# Substitutions in a nanobody against a DUF1652 domain-containing protein

The target was a DUF1652 domain-containing protein.

Target sequence: MFPLLQLCQIVESGFYPLSCTCTVNPDGSLRVTIIDPESGRVKLLITGVSTATLTSVRETANFIGELRTELKAGRRAFAG

Starting nanobody (numbered sequentially, not by an antibody scheme): QVQLVESGGGMVQPGGSLRLSCAASGFTSEYNFMSWVRRAPGKGPEWVSYILEFLGIIDYADSVKGRFTISRDNAKNTLYLQMNSLKPEDTALYYCARKDIYKTEDPRPIWGQGTQVTVSS

Computed backbone of the complex, before any changes:
């Protein structure tokens, strides 16, 4: 189980060379923003990610893998 | 303190192969971002490949995809870069870098000294 700061750092690390910012909301959930640094366009924005499901290396890797699949499929998450 | 030592560079003809090694010494954690970065003469640093083994993630720059393979031997605490089908534009000083994800006090990567790769006839 990772402290929240380390969890955010791990999530941010999984999308290089895309720019990923992971922050903790006041309610303890995560906000993940992934930006194409060349264009500045937001490729993926997810709010309200529960940390209850990110309690192990495996669960965190699965979460990152799901997002990487969404990025490759070209889908965009709209706000909310 | 972690130290990184690169080796395996040299001169090779176009189309040739080289295997770079990066040996890490000192205390290491499994929660790390390890990468290869190169600097060609007169150019800035260019990211080549990285591995986040604890997450099962490996990626490559488009310019080397299909030709280079990154790997690790955890028993030897060593990172490798297998470089095939080398081209003159691959000529550069190749650096190994390591960033501990779990360590929050100093976010800066640790770098090795670099190993020179020269591809020319």
């Amino acid at each position: 189980m990772f402290p929240l700061l380390q969890l955010c750092q791990i999530v941010e690390s999984g999308f290089y060379p895309l720019s990923c910012t992971c922050t903790v909301n006041p309610d303890g959930s995560l906000r993940v923003t992934i930006i194409d640094p060349e264009s500045g366009r937001v490729k993926l924005l997810i709010t309200g990610v529960s940390t209850a499901t990110l309690t192990s290396v495996r669960e965190t890797a699965n979460f990152i893998g799901e997002l990487r699949t969404e990025l490759k499929a070209g889908r965009r998450a709209f706000a909310g | 303190q972690v130290q990184l030592v690169e080796s395996g560079g040299g001169m090779v003809q176009p189309g040739g192969s080289l295997r770079l090694s990066c040996a890490a010494s000192g205390f290491t954690s499994e929660y790390n971002f390890m990468s290869w970065v190169r600097r060609a003469p007169g150019k800035g640093p260019e990211w080549v490949s990285y591995i986040l083994e604890f997450l099962g993630i490996i990626d490559y720059a488009d310019s080397v995809k299909g030709r280079f393979t990154i790997s690790r031997d955890n028993a030897k605490n060593t990172l490798y870069l297998q470089m095939n089908s080398l081209k003159p534009e691959d000529t550069a000083l190749y650096y190994c870098a390591r960033k501990d994800i779990y360590k929050t006090e100093d976010p800066r990567p640790i770098w090795g000294q670099g190993t020179q790769v020269t591809v020319s006839s």

All structures and outcomes below were predicted computationally, and none was tested experimentally.

## Phe54→Val

Phe54, in the nanobody's CDR2, packed against target Ile10. The Val form was predicted to perform far worse than the starting design, which remained the template. It could not be placed reliably on the target, possibly because valine was too short to replace the ring.

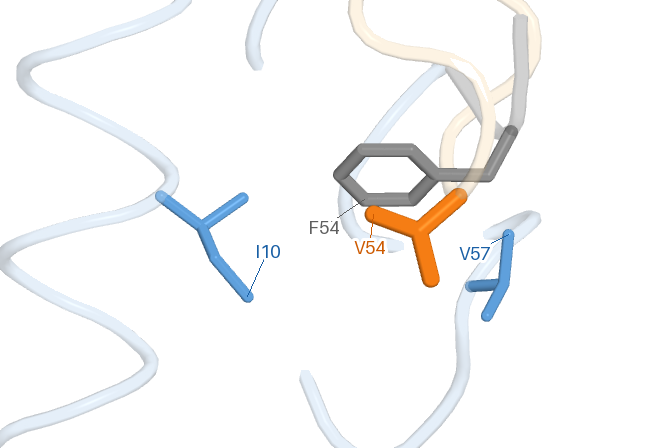
Phe54→Val beside target Ile10 and Val57, with the old side chain gray, the new one orange and target residues blue. Each close-up shows one of several predicted models, with close polar atoms joined by dashes; some don't hold up in repeat predictions, and the text doesn't count them.

## Leu52→Gln

Leu52 in CDR2 rested on target Ser13. Per the model, glutamine probably lowered affinity. No dependable binding arrangement emerged, so a preference for nonpolar side chains here was only an inference.

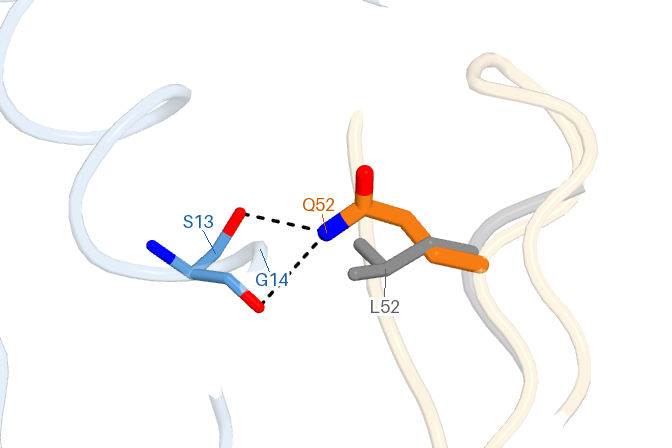
Leu52→Gln beside target Ser13 and Gly14.

## Phe33→Tyr + Ile58→Thr

Phe33 in CDR1 contacted target Tyr16, while Ile58 in CDR2 grazed target Arg68. Predicted binding deteriorated. Tyr33 also reached target Ser13, but Thr58 made no stable contact. Nanobody Tyr50 exchanged its hydrogen bonds to target Tyr16 and Arg68 for one to the Ser13 backbone, a possibly costly shift that could not be assigned to either substitution.

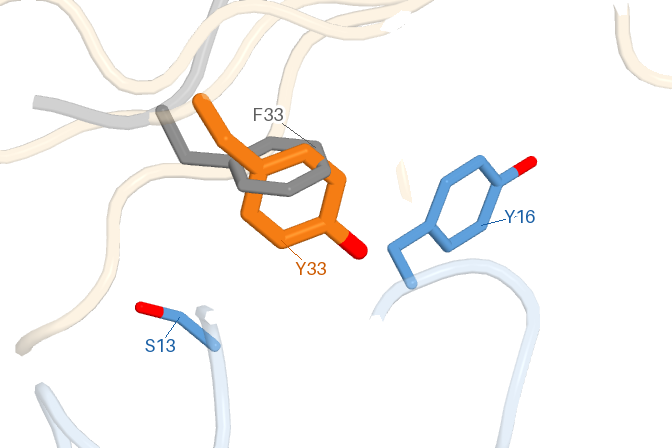
Phe33→Tyr beside target Ser13 and Tyr16.

## Phe33→Met + Leu52→Ile

Nanobody Phe33 and Leu52 lay against target Tyr16 and Ser13, respectively. This form was predicted to outperform the template and replaced it. Met33 kept the contact with target Tyr16, while Ile52 only brushed target Ser13 and Gly14. These contacts did not explain the gain, and neither substitution was tried alone.

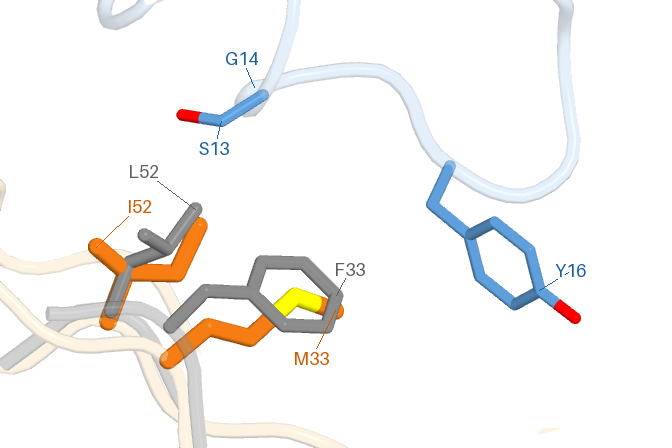
Phe33→Met + Leu52→Ile beside target Ser13, Gly14 and Tyr16.

## Ile101→Val + Tyr102→Ala

In CDR3, Ile101 touched target Ile10 and Ser13, and Tyr102 covered target Phe2, Gln6 and Ile10. According to the model, the pair probably raised affinity, and it was carried forward. Val101 retained target Ser13, Ala102 retained target Ile10, and nanobody Lys103 gained a backbone hydrogen bond to target Gln9. Smaller side chains may have let the loop settle more favorably.

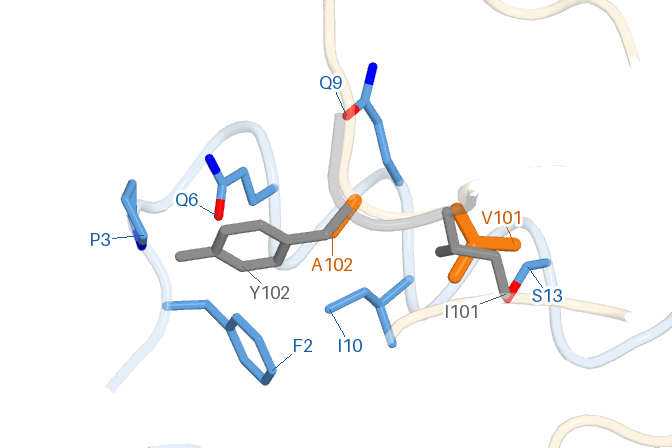
Ile101→Val + Tyr102→Ala near target Phe2, Gln6, Gln9, Ile10 and Ser13.

## Phe54→Leu + Lys103→Val

Nanobody Phe54 contacted target Ile10, and Lys103 made the backbone hydrogen bond to target Gln9. Computed binding deteriorated sharply, and no reliable complex was obtained. Loss of the ring was a plausible cause, as with Phe54→Val, although Val103 may have contributed.

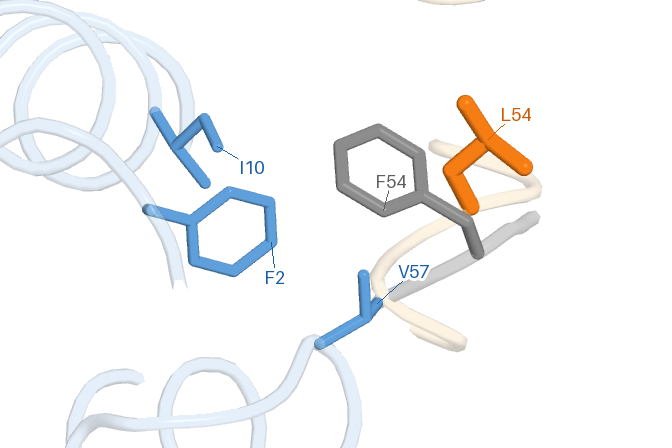
Phe54→Leu beside target Phe2, Ile10 and Val57.

## Ala102→Ile

Ala102 in CDR3 touched only target Ile10. The Ile form performed better in the prediction and became the template. Ile102 reached both Gln6 and Ile10 of the target, and nanobody Val101 also met Ile10, although nanobody Thr104 left target Leu5. A medium-sized aliphatic side chain apparently covered this helix better than a methyl group.

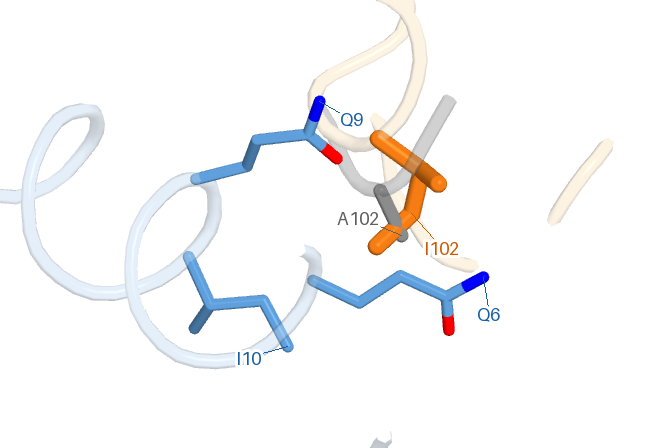
Ala102→Ile beside target Gln6, Gln9 and Ile10.

## Ile52→Asn

Ile52 in CDR2 made only glancing contact with target Ser13 and Gly14. Per the model, asparagine probably reduced affinity greatly. Asn52 hydrogen-bonded to the backbone and side chain of target Ser13, but nanobody Tyr50 also switched to that backbone, losing its bonds to target Tyr16 and Arg68. The new bonds seemingly could not repay that disruption and the cost of removing water from an amide.

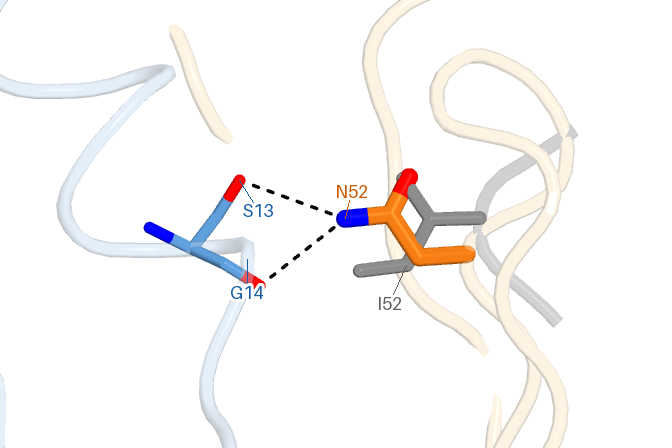
Ile52→Asn beside target Ser13 and Gly14.

## Tyr50→Phe + Ile52→Val

Tyr50 in CDR2 leaned on target Tyr16 and hydrogen-bonded to its backbone and to target Arg68; nanobody Ile52 skimmed target Ser13 and Gly14. Predicted binding weakened greatly. Phe50 kept the packing but made neither bond, and Val52 only grazed target Ser13. The missing hydroxyl was the likelier cause, although it was not isolated.

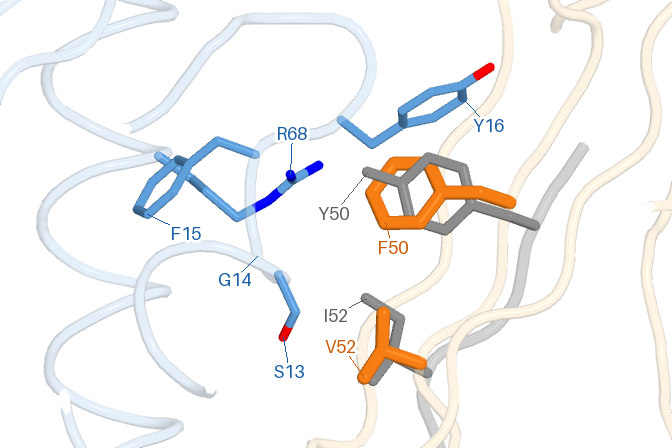
Tyr50→Phe + Ile52→Val near target Ser13, Gly14, Tyr16 and Arg68.

## Leu55→Met

Leu55 in CDR2 nestled among the target's helical residues Ile10, Ala61 and Ile64. The Met form was predicted to perform worse than the template. It touched the same residues, so contacts alone did not explain the loss; branched leucine may have fitted better than flexible methionine.

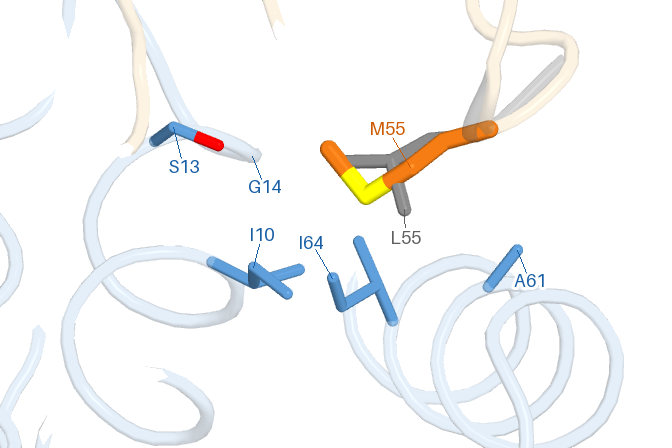
Leu55→Met near target Ile10, Ala61 and Ile64.

## Ile57→Gln

Ile57 in CDR2 lay against target Arg68. The model indicated that glutamine probably lowered affinity by a wide margin. Gln57 kept that contact and added packing and a backbone hydrogen bond at target Gly14, but nanobody Leu55 lost target Ile10. The polar contact may have come at the expense of more valuable hydrophobic packing.

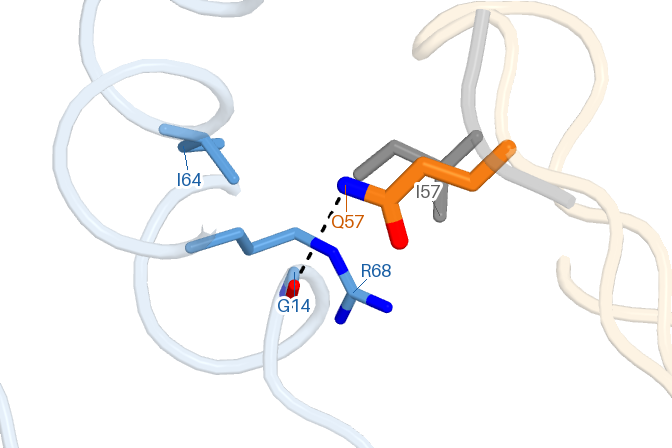
Ile57→Gln beside target Gly14, Ile64 and Arg68.

## Ile57→Trp + Val101→Gln

Nanobody Ile57 contacted target Arg68, and Val101 contacted target Ile10 and Ser13. Modelled binding deteriorated severely, and the variant had no trustworthy placement. Crowding by tryptophan or a polar amide beside target Ile10 could each have been responsible.

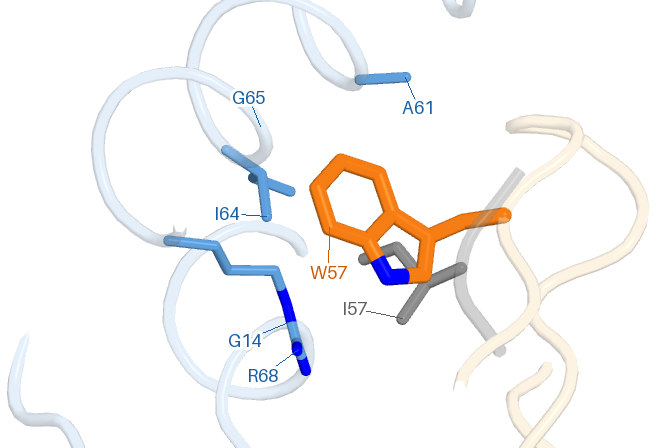
Ile57→Trp near target Gly14, Ile64, Gly65 and Arg68.

## Leu55→Glu

Nanobody Leu55 occupied the patch formed by target Ile10, Ala61 and Ile64. The Glu form was predicted to fare far worse than the template. Its binding geometry remained uncertain, but burying a negative charge among these nonpolar residues was probably costly.

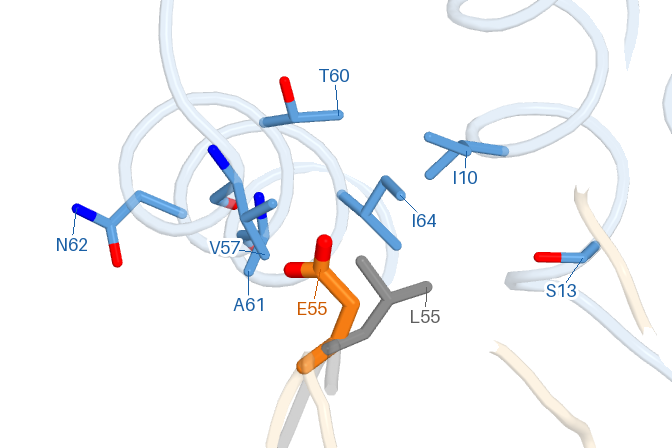
Leu55→Glu, overlaid on the template's pose, near target Ile10, Ala61 and Ile64.

## Tyr50→Arg + Ile58→Trp

Nanobody Tyr50 bridged target Tyr16 and Arg68, while nanobody Ile58 scarcely reached Arg68. Per the model, the pair probably cut affinity sharply. Arg50 bonded to the backbones of target Ser13 and Tyr16 but brought a positive charge close to target Arg68, and Trp58 found no lasting contact. Nanobody Met33 and Trp47 lost target Tyr16 and Pro17, respectively. Charge repulsion plausibly contributed.

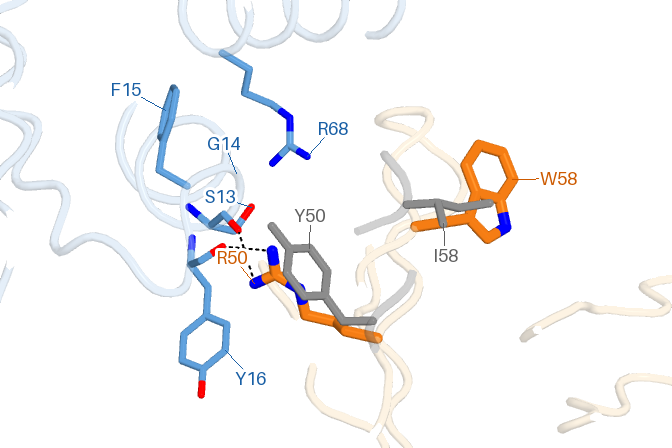
Tyr50→Arg + Ile58→Trp near target Ser13, Tyr16 and Arg68.

## Tyr31→Trp + Leu55→Ala

Tyr31 in CDR1 touched target Phe2, and nanobody Leu55 covered target Ile10, Ala61 and Ile64. Predicted binding fell steeply, with no well-defined complex. Alanine probably left the hydrophobic patch underfilled, although the larger ring at position 31 could also have interfered.

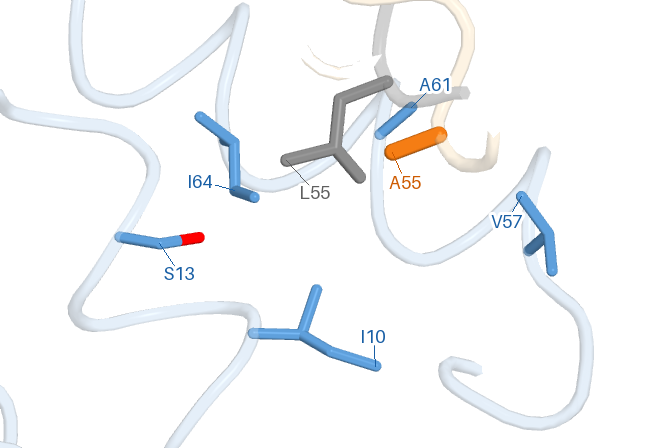
Leu55→Ala near target Ile10, Ala61 and Ile64.

## Ile57→Leu + Ile58→Tyr

Nanobody Ile57 rested on target Arg68, which neighboring Ile58 only brushed. This form performed worse than the template in the prediction. Both contacts persisted, while Leu57 added target Gly14 and nanobody Ile52 settled against target Ser13. These contacts offered no clear explanation for the decline.

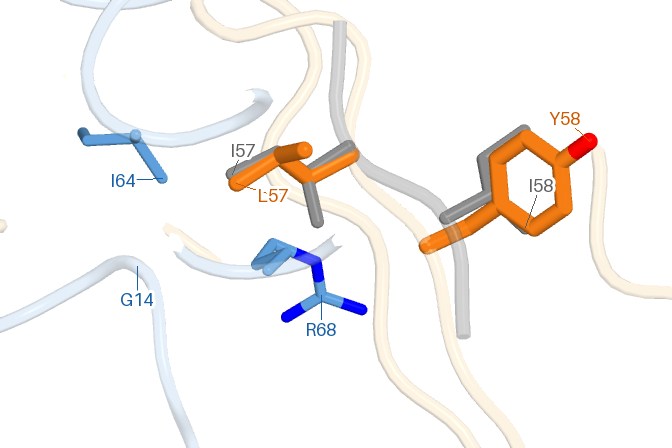
Ile57→Leu + Ile58→Tyr beside target Gly14, Ile64 and Arg68.

## Tyr50→Phe + Ile57→Val

Nanobody Tyr50 hydrogen-bonded to target Tyr16 and Arg68, and nanobody Ile57 packed against the latter. According to the model, affinity probably dropped greatly. Phe50 and Val57 preserved the packing, but both hydrogen bonds disappeared. This again implicated the hydroxyl, although Tyr50→Phe was never examined alone.

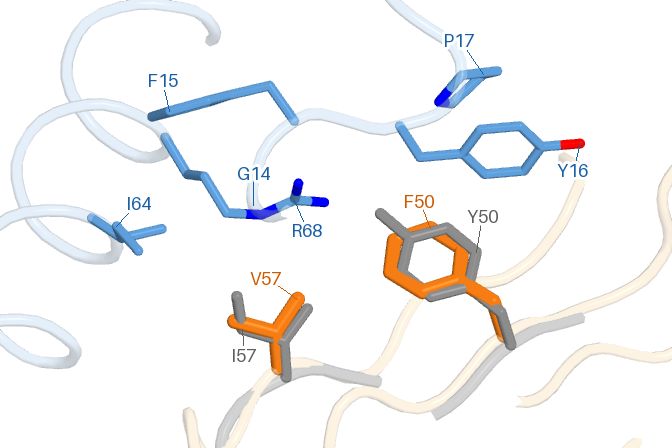
Tyr50→Phe + Ile57→Val near target Tyr16, Ile64 and Arg68.

## Phe54→Pro + Ile102→Val

Nanobody Phe54 and Ile102 both contacted target Ile10, and Ile102 also met target Gln6. Computed binding deteriorated severely, and no credible placement was found. Proline removed the ring and may have distorted CDR2; any effect of the shorter Val102 could not be separated.

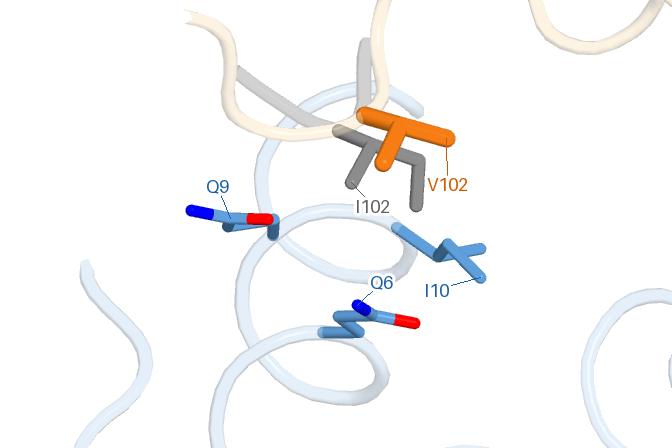
Ile102→Val, overlaid on the template's pose, beside target Gln6, Gln9 and Ile10.

## Phe33→Met + Leu52→Ile + Ile101→Val + Tyr102→Ile

The best design carried these four substitutions and was predicted to bind far better than the starting nanobody. Its interface was modelled with moderate confidence.

Final sequence: QVQLVESGGGMVQPGGSLRLSCAASGFTSEYNMMSWVRRAPGKGPEWVSYIIEFLGIIDYADSVKGRFTISRDNAKNTLYLQMNSLKPEDTALYYCARKDVIKTEDPRPIWGQGTQVTVSS

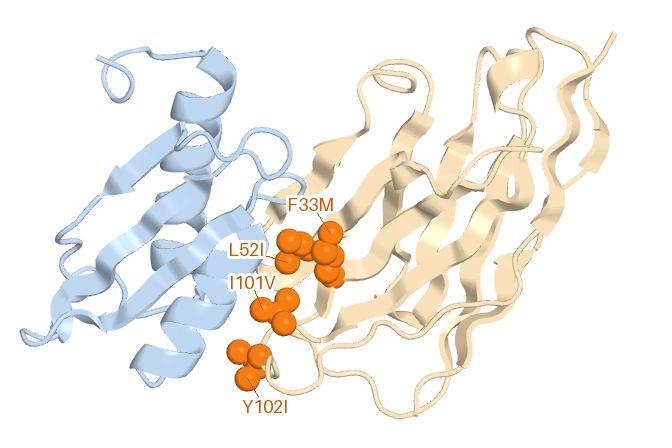
The final complex, with the target pale blue, the nanobody pale orange and side chains that differ from the start as orange spheres.

## What the predictions favored

The predictions favored hydrophobic coverage around target Ile10. On the nanobody, this meant an aromatic ring at 54, leucine at 55 reaching target Ala61 and Ile64, and aliphatic Val101 and Ile102 in CDR3. Nanobody Tyr31 covered nearby target Phe2.

Around target Tyr16 and Arg68, they favored nanobody Tyr50, whose ring supplied packing and whose hydroxyl linked both residues. Nanobody Met33 and framework Trp47 lay against target Tyr16, while nanobody Ile57 and Asp59 met target Arg68 through packing and a salt bridge, respectively. Trp47 and Asp59 were never varied. Nanobody position 52 appeared to suit a nonpolar residue despite its light contact.

The predictions argued against polar amides at nanobody positions 52 and 57, a smaller side chain at 54, and glutamate or methionine at 55. Paired substitutions also cautioned against removing the hydroxyl or adding positive charge at 50. Extra hydrogen bonds did not improve predicted binding when they came with the loss of Tyr50's bridge or Leu55's packing.